# Mutations in an antibody Fv modelled against a RelE/ParE family toxin

The target is a bacterial RelE/ParE family toxin from a type II toxin-antitoxin system. Its site is a mostly helical surface where exposed hydrophobic side chains lie beside several glutamates.

Target sequence: MSGEQARYFPAAGLELEEAFEWYLERSLKAAEEFLLEIDRALAVIAAAPRIWPQFEAGTRRFVLRQFPYSIIFREADSAIEVVAVAHHKRRPRYWYHRLKS

Starting Fv: VH: EVQLLESGGGLVQPGGSLRLSCAASGFIVRYSRMSWVRQAPGKGLEWVSSISAVLGYTYYADSVKGRFTISRDNSKNTLYLQMNSLRAEDTAVYYCARMSRRRGGESTDSTVWGQGTTVTVSS VL: QAVLTQPASLSASPGASASLTCTLRSGLSVGEYGIYWYQQKPGSPPQYLLRYSSDSDKQQGSGVPSRFSGSKDASANAGILLISGLQSEDEADYYCMIMENKIIVFGGGTKLTVL

Here is the predicted structure of the unmutated complex.
Amino acid sequence: MSGEQARYFPAAGLELEEAFEWYLERSLKAAEEFLLEIDRALAVIAAAPRIWPQFEAGTRRFVLRQFPYSIIFREADSAIEVVAVAHHKRRPRYWYHRLKS
Amino acid sequence: EVQLLESGGGLVQPGGSLRLSCAASGFIVRYSRMSWVRQAPGKGLEWVSSISAVLGYTYYADSVKGRFTISRDNSKNTLYLQMNSLRAEDTAVYYCARMSRRRGGESTDSTVWGQGTTVTVSS
Amino acid sequence: QAVLTQPASLSASPGASASLTCTLRSGLSVGEYGIYWYQQKPGSPPQYLLRYSSDSDKQQGSGVPSRFSGSKDASANAGILLISGLQSEDEADYYCMIMENKIIVFGGGTKLTVL
């Protein structure tokens, strides 16, 4: 479902996989819960992308409930583009340069 | 509980094609890094291809790039290897493996191997 | 130069210890990798033995006896598989492996003979 409706910026895809592997190295259960929460979040976003508050640089932010990550996204070409899967301890706006392409 | 069962091996002429399958049970293939590893007769283990967890990025050994394609069907919990333009040097037992970077204290092994399926490329 | 180098063969007596090495090529540092070890007996698939990254970051494979252990020798740039209390059933081929996001590399394997 969510994979068909969402497109990841290359760096965002790597962030998701790196986060998943970090949890997998510590707990299979936590890793699975992380992905389920990502999948649920993307489904919710896809259903009503514009109800989420504008965040920065034309993007919107979805904050995960149980993990210290946010999905930074925008709507493009009738699809959701994931600009970042951002750990809350990363520097603000560290992903801004991705929007130049 | 965790099991991997390969199929689809056989005898094929050079230039031919085969599709290998790996049926998985006891875990969700999409949530795992999955790999194909081969072993030519009397030789060591050689990594062939991997597909990443979640987003399904694919990676290939130089020896198979452009000829082999790894894929998965998440609804069937199955991993595939499409092998085209086969050569004699592709003759091997092909193993499906679930590989992870798990640290100590985990309940499951960092690597789980299938039983293998034999591919013979011969005139 | 091969990425991982293992001696082709090693012999040891029952009850003794065997130390199997897996040397990374120049330009790679053993400290940056988890070293994975596999055992393979004739006619069978490989079996996972263990992974060693550090004493605080390692995993023993399910059902693998504690007499199998991993370590690193930084001065030799090598991963080490130690098998103590050798038994005849330990006679097998042993492979090391390292993983990165994009590539997986196996050593050439060591044939351990228990005499």

All structures and binding effects described here are inferred by computation, not measured. Binder residues carry the prefix H: (heavy chain) or L: (light chain), and target residues have none. Numbering is sequential along each chain.

In the starting model, CDR-H2 lies against Y8, G13, L16, E17, F20 and L35. CDR-H1 reaches E32, L35 and D39, while CDR-H3 presents arginines near E21, L24, E25 and R26. This design is the first running best.

## Step 1: H:R102→T

H:R102 in CDR-H3 rests against L24. Replacing it with threonine probably impairs binding, and the mutation is dropped. Threonine only grazes E25, and H:Y31 loses contact with E32, although L:N101 gains one with L14. The long aliphatic stem of arginine may cover L24 in a way that a short side chain cannot.

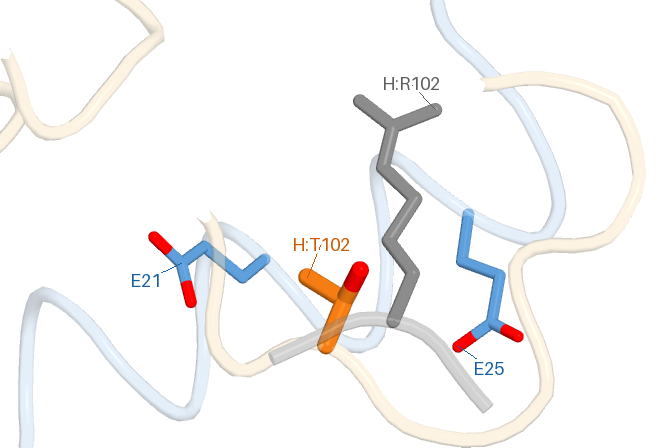
H:R102→T near E21 and E25, with the old binder overlaid on the new pose, the old side chain gray, the new one orange and target residues blue. In every panel, a dashed line is a polar contact in that particular model; a bond that most other predictions lack is treated as absent in the text.

## Step 2: H:R30→K

H:R30 in CDR-H1 forms a salt bridge with D39. As a result of the change to lysine, predicted affinity is neither gained nor lost, so the running best stands. Lysine makes no stable contact and the pose shifts: H:Y57 hydrogen-bonds to the Y8 backbone, and H:R102 trades L24 for a salt bridge with E25. Either the D39 bridge contributes little or the new contacts offset its loss.

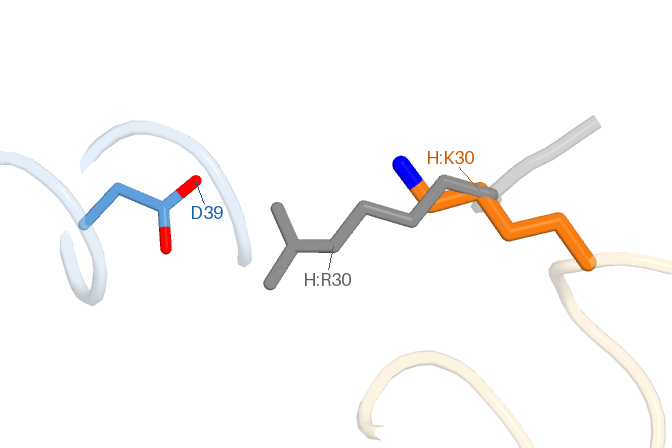
H:R30→K, shown with D39.

## Step 3: H:Y31→D + H:E106→W

H:Y31 in CDR-H1 lies against E32 and L35, while H:E106 in CDR-H3 just brushes R26. If both mutations are made, binding is likely to be far poorer, and neither is kept. The model finds no reliable pose. Aspartate would put a negative charge near E32, but the bulky tryptophan could also be responsible.

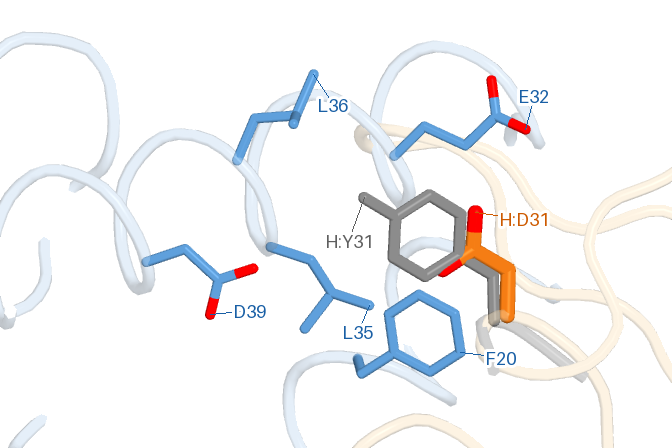
H:Y31→D overlaid on the earlier pose, with F20, E32, L35 and D39.

## Step 4: H:R101→Y

H:R101 in CDR-H3 forms a salt bridge with E21 and contacts E25. Tyrosine here probably impairs binding severely and is discarded. No dependable pose emerges, which suggests that this acidic patch needs the charge or flexible reach of arginine.

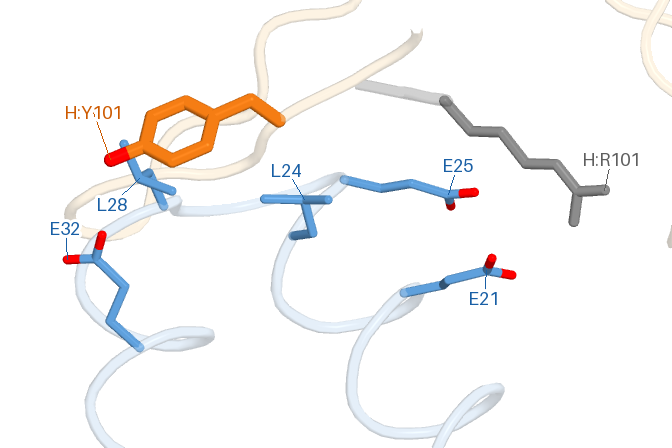
H:R101→Y overlaid on the earlier pose, with E21, L24 and E25.

## Step 5: H:S52→D + H:R102→L

H:S52 in CDR-H2 hydrogen-bonds to E17, and H:R102 contacts L24. As a result of this pair, much of the predicted affinity is lost, and the starting design remains the running best. The variant cannot be placed with confidence. Repulsion between aspartate and E17 is plausible, but it cannot be separated from the loss of a positive charge in CDR-H3.

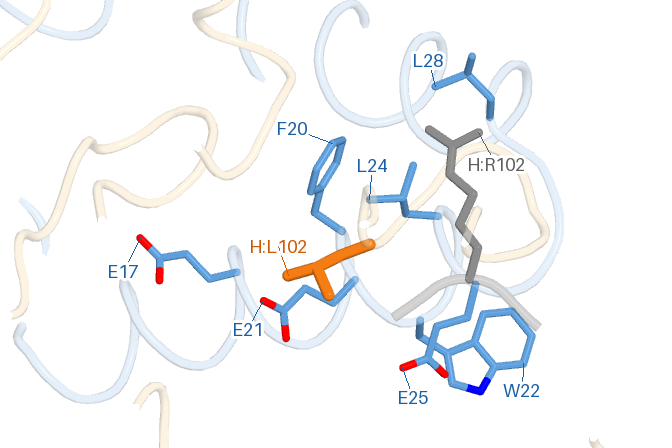
H:R102→L overlaid on the earlier pose, with E21, L24 and E25.

## Step 6: H:V54→I

H:V54 in CDR-H2 sits on the hydrophobic patch of L16, F20 and L35. If it becomes isoleucine, binding is likely to be better, and this variant becomes the running best. Isoleucine keeps F20 and L35 but leaves L16. Hydrogen bonds appear from H:Y31 to E32 and from H:Y57 to the Y8 backbone, so the extra methyl group may help by reseating the neighbouring residues.

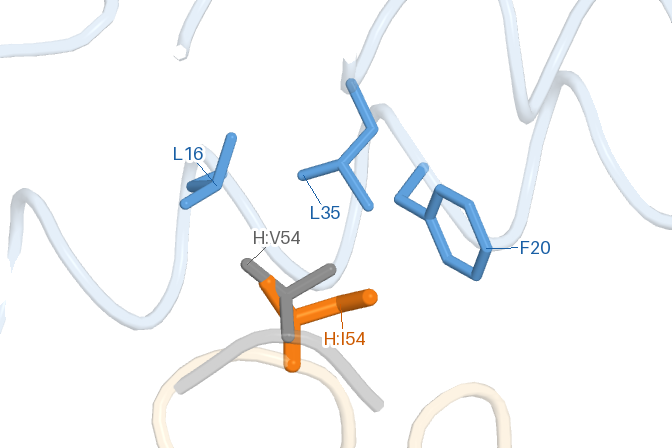
H:V54→I, shown with L16, F20 and L35.

## Step 7: H:I54→L + H:L55→Q

H:I54 contacts F20 and L35, and its neighbour H:L55 covers Y8, G13 and L16. Together these mutations probably impair binding, and the pair is set aside. H:L54 adds contact with L16, but glutamine only skims the three residues that H:L55 covered, and H:Y57 loses its bond to Y8. A polar amide on this largely nonpolar surface is the likelier cause, though it is not tested alone.

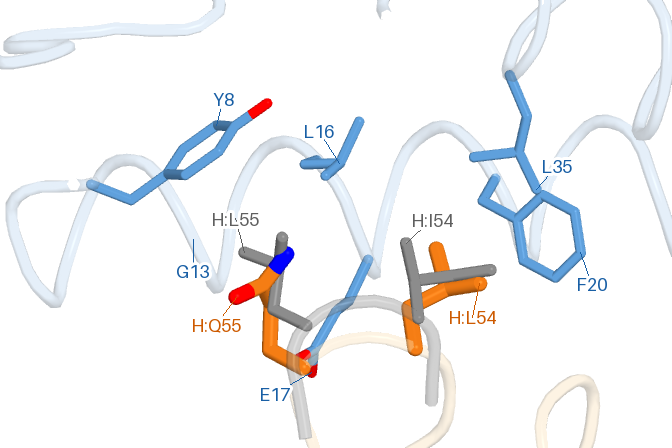
H:I54→L + H:L55→Q, shown with Y8, G13, L16, F20 and L35.

## Step 8: H:Y31→A + H:G105→S

H:Y31 now lies against F20, L28 and E32 and hydrogen-bonds to E32, while H:G105 in CDR-H3 grazes E25. As a result of the two changes, predicted affinity falls sharply, and neither is retained. Alanine reaches only F20, and serine makes no lasting contact. The pose shifts, bringing H:R30 to D39 and H:I54 to L16 but breaking the bond between H:Y57 and Y8. Losing the tyrosine ring and hydroxyl may explain the result, although replacing glycine could also constrain CDR-H3.

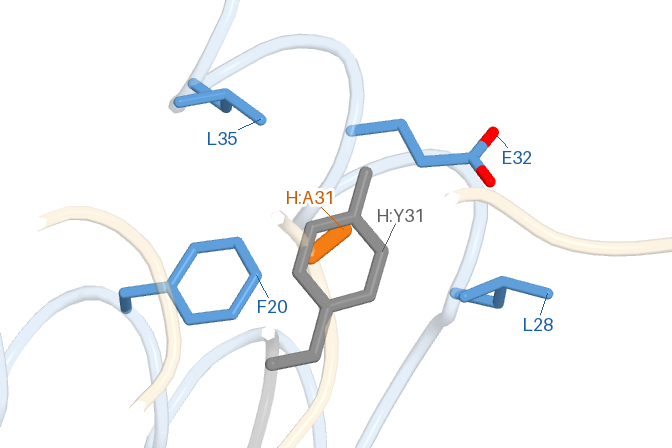
H:Y31→A, shown with F20, L28, E32 and L35.

## Step 9: H:I54→W + H:Y57→M

In CDR-H2, H:I54 rests on F20 and L35, and H:Y57 bonds to the Y8 backbone. If both are replaced, binding is likely to be poorer, so the running best is unchanged. Tryptophan retains only L35. Methionine contacts P10 and G13 but has no hydroxyl to offer Y8. An oversized ring and the missing tyrosine could each contribute.

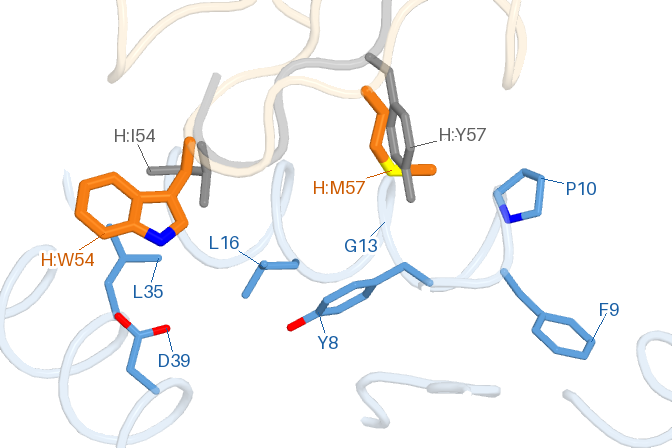
H:I54→W + H:Y57→M, shown with Y8, P10, G13 and L35.

## Step 10: H:L55→N + H:G105→L

H:L55 covers Y8, G13 and L16, whereas H:G105 hardly meets E25. This pair probably impairs binding greatly and is not carried forward. Asparagine keeps only Y8, and H:L105 remains marginal to E25. As in step 7, a polar replacement for H:L55 gives up nonpolar contact, though strain from replacing the glycine cannot be excluded.

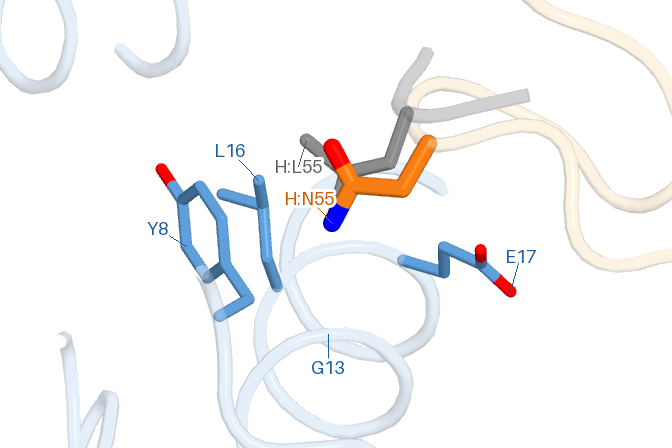
H:L55→N, shown with Y8, G13, L16 and E17.

## Step 11: H:A53→S

H:A53 in CDR-H2 makes only glancing contact with E17 and E21. As a result of the change to serine, predicted affinity is gained, and the mutation joins H:I54 in the running best. Serine sits against E21 and hydrogen-bonds to it. H:L55 and H:Y57 both settle onto E17, with H:L55 adding a backbone hydrogen bond, while H:Y57 releases Y8. A small hydroxyl appears to satisfy the carboxylate without crowding the loop.

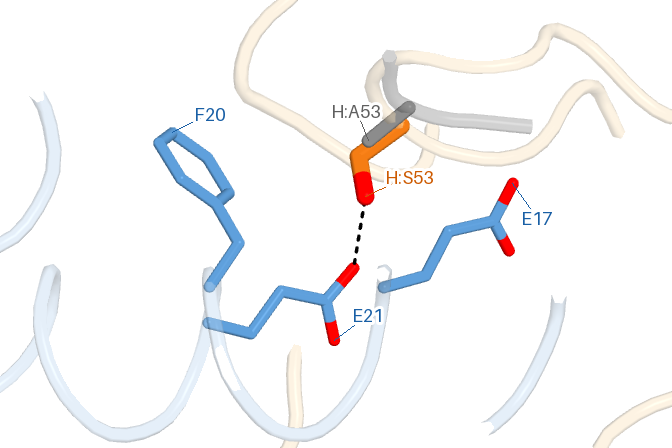
H:A53→S, shown with E17, F20 and E21.

## Step 12: H:I54→L + L:M99→I

H:I54 contacts F20 and L35, while L:M99 in CDR-L3 has no persistent target contact. If both mutations are made, binding is likely to be better, and both enter the running best. Leucine spans L16, E17, F20 and L35, whereas L:I99 stays out of the interface. At E25, H:R101 gains a salt bridge and H:R103 gains contact as H:R102 withdraws. Leucine may fit the patch more fully, but an indirect effect of the light-chain mutation is also possible.

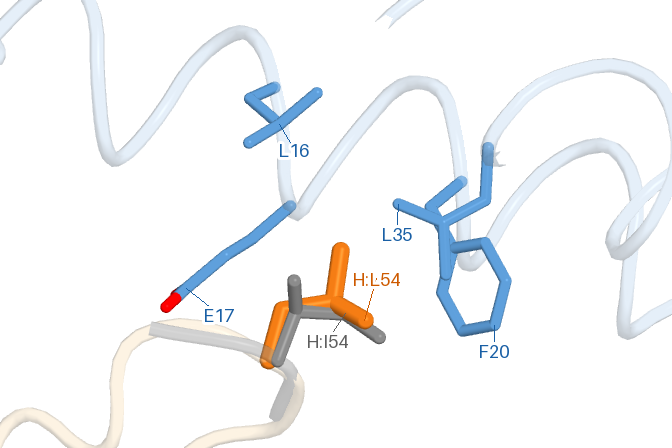
H:I54→L, shown with L16, E17, F20 and L35.

## Step 13: H:S53→Y

H:S53 touches E21 and hydrogen-bonds to it. Tyrosine here probably impairs binding severely, so serine stays. The ring contacts F20 and E21 without the hydrogen bond. H:Y31 gains L35 but loses its bond to E32, and H:L55 and H:R101 lose packing against E17 and E25, respectively. The position seems too confined for a large side chain.

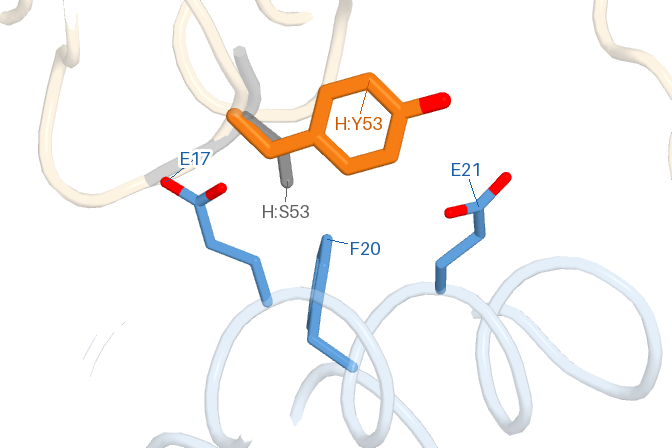
H:S53→Y, shown with E17, F20 and E21.

## Step 14: H:Y57→S

H:Y57 now lies along G13, L14 and E17. As a result of shortening it to serine, predicted affinity is lost, and tyrosine is retained. Serine scarcely reaches E17, and the salt bridge between L:K102 and E18 disappears. The broad ring probably supplies coverage of the helix that a hydroxyl alone cannot.

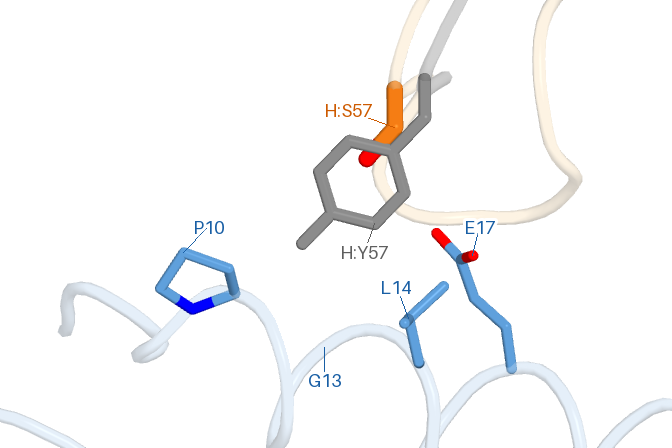
H:Y57→S, shown with P10, G13, L14 and E17.

## Step 15: H:Y31→N + H:L54→I

H:Y31 contacts F20, L28 and E32, bonding to the last, and H:L54 spans L16, E17, F20 and L35. If both are changed, binding is likely to be far poorer, and the pair is rejected. Asparagine has no stable contact, and isoleucine keeps only L35. The pose shifts, breaking the hydrogen bonds from H:S53 to E21 and from H:L55 to E17. Since earlier running bests accommodate H:I54, loss of the tyrosine is the more plausible cause.

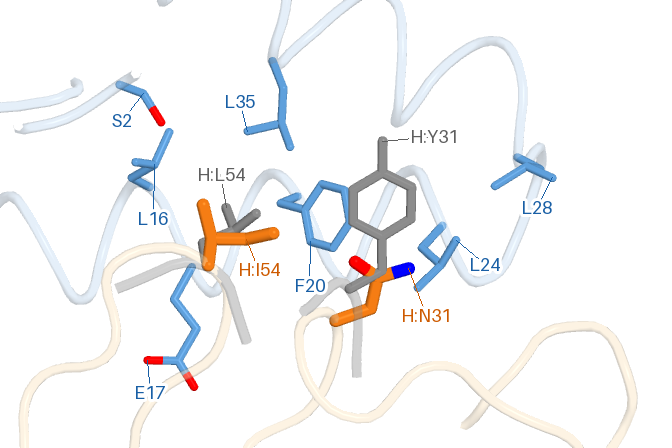
H:Y31→N + H:L54→I, shown with L16, E17, F20, L28 and L35.

## The resulting design: H:A53→S + H:V54→L + L:M99→I

The best design overall comes from step 12. It has a confidently modelled interface and is predicted to bind far better than the starting Fv.

Final Fv: VH: EVQLLESGGGLVQPGGSLRLSCAASGFIVRYSRMSWVRQAPGKGLEWVSSISSLLGYTYYADSVKGRFTISRDNSKNTLYLQMNSLRAEDTAVYYCARMSRRRGGESTDSTVWGQGTTVTVSS VL: QAVLTQPASLSASPGASASLTCTLRSGLSVGEYGIYWYQQKPGSPPQYLLRYSSDSDKQQGSGVPSRFSGSKDASANAGILLISGLQSEDEADYYCMIIENKIIVFGGGTKLTVL

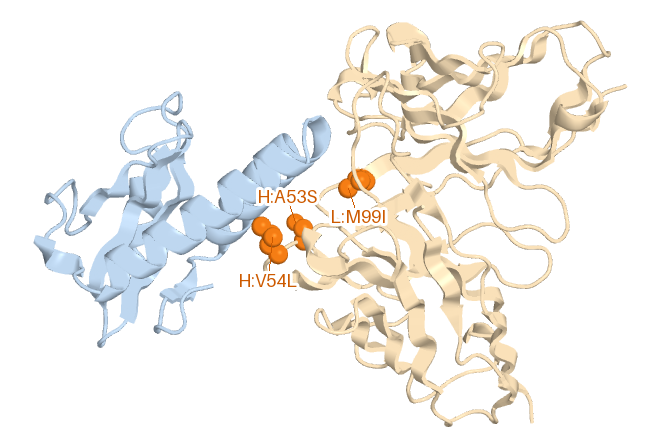
The whole final complex, with the target pale blue, the binder pale orange and side chains that differ from the start as orange spheres.

## What the predictions favor

The predictions favor medium-sized aliphatic side chains at H:54 and H:55, here both leucine, over the surface formed by Y8, G13, L16, F20 and L35. Tyrosines flank this core: H:Y31 covers F20 and L28 and bonds to E32, while H:Y57 lies along G13, L14 and E17.

The target's glutamates are best met by small hydrogen-bond donors at close range and basic side chains farther out. H:S52 and H:S53 bond to E17 and E21, H:R101 and H:R103 pair with E25, and L:K102 pairs with E18. H:R102 provides the length to reach L24, whereas H:30 accepts either arginine or lysine.

Single mutations argue against tyrosine at H:53 or H:101 and against short side chains at H:57 or H:102. Paired mutations suggest, less firmly, that a binder should avoid removing the H:Y31 ring, placing amides at H:55 or tryptophan at H:54, and bringing acidic residues near E17 or E32.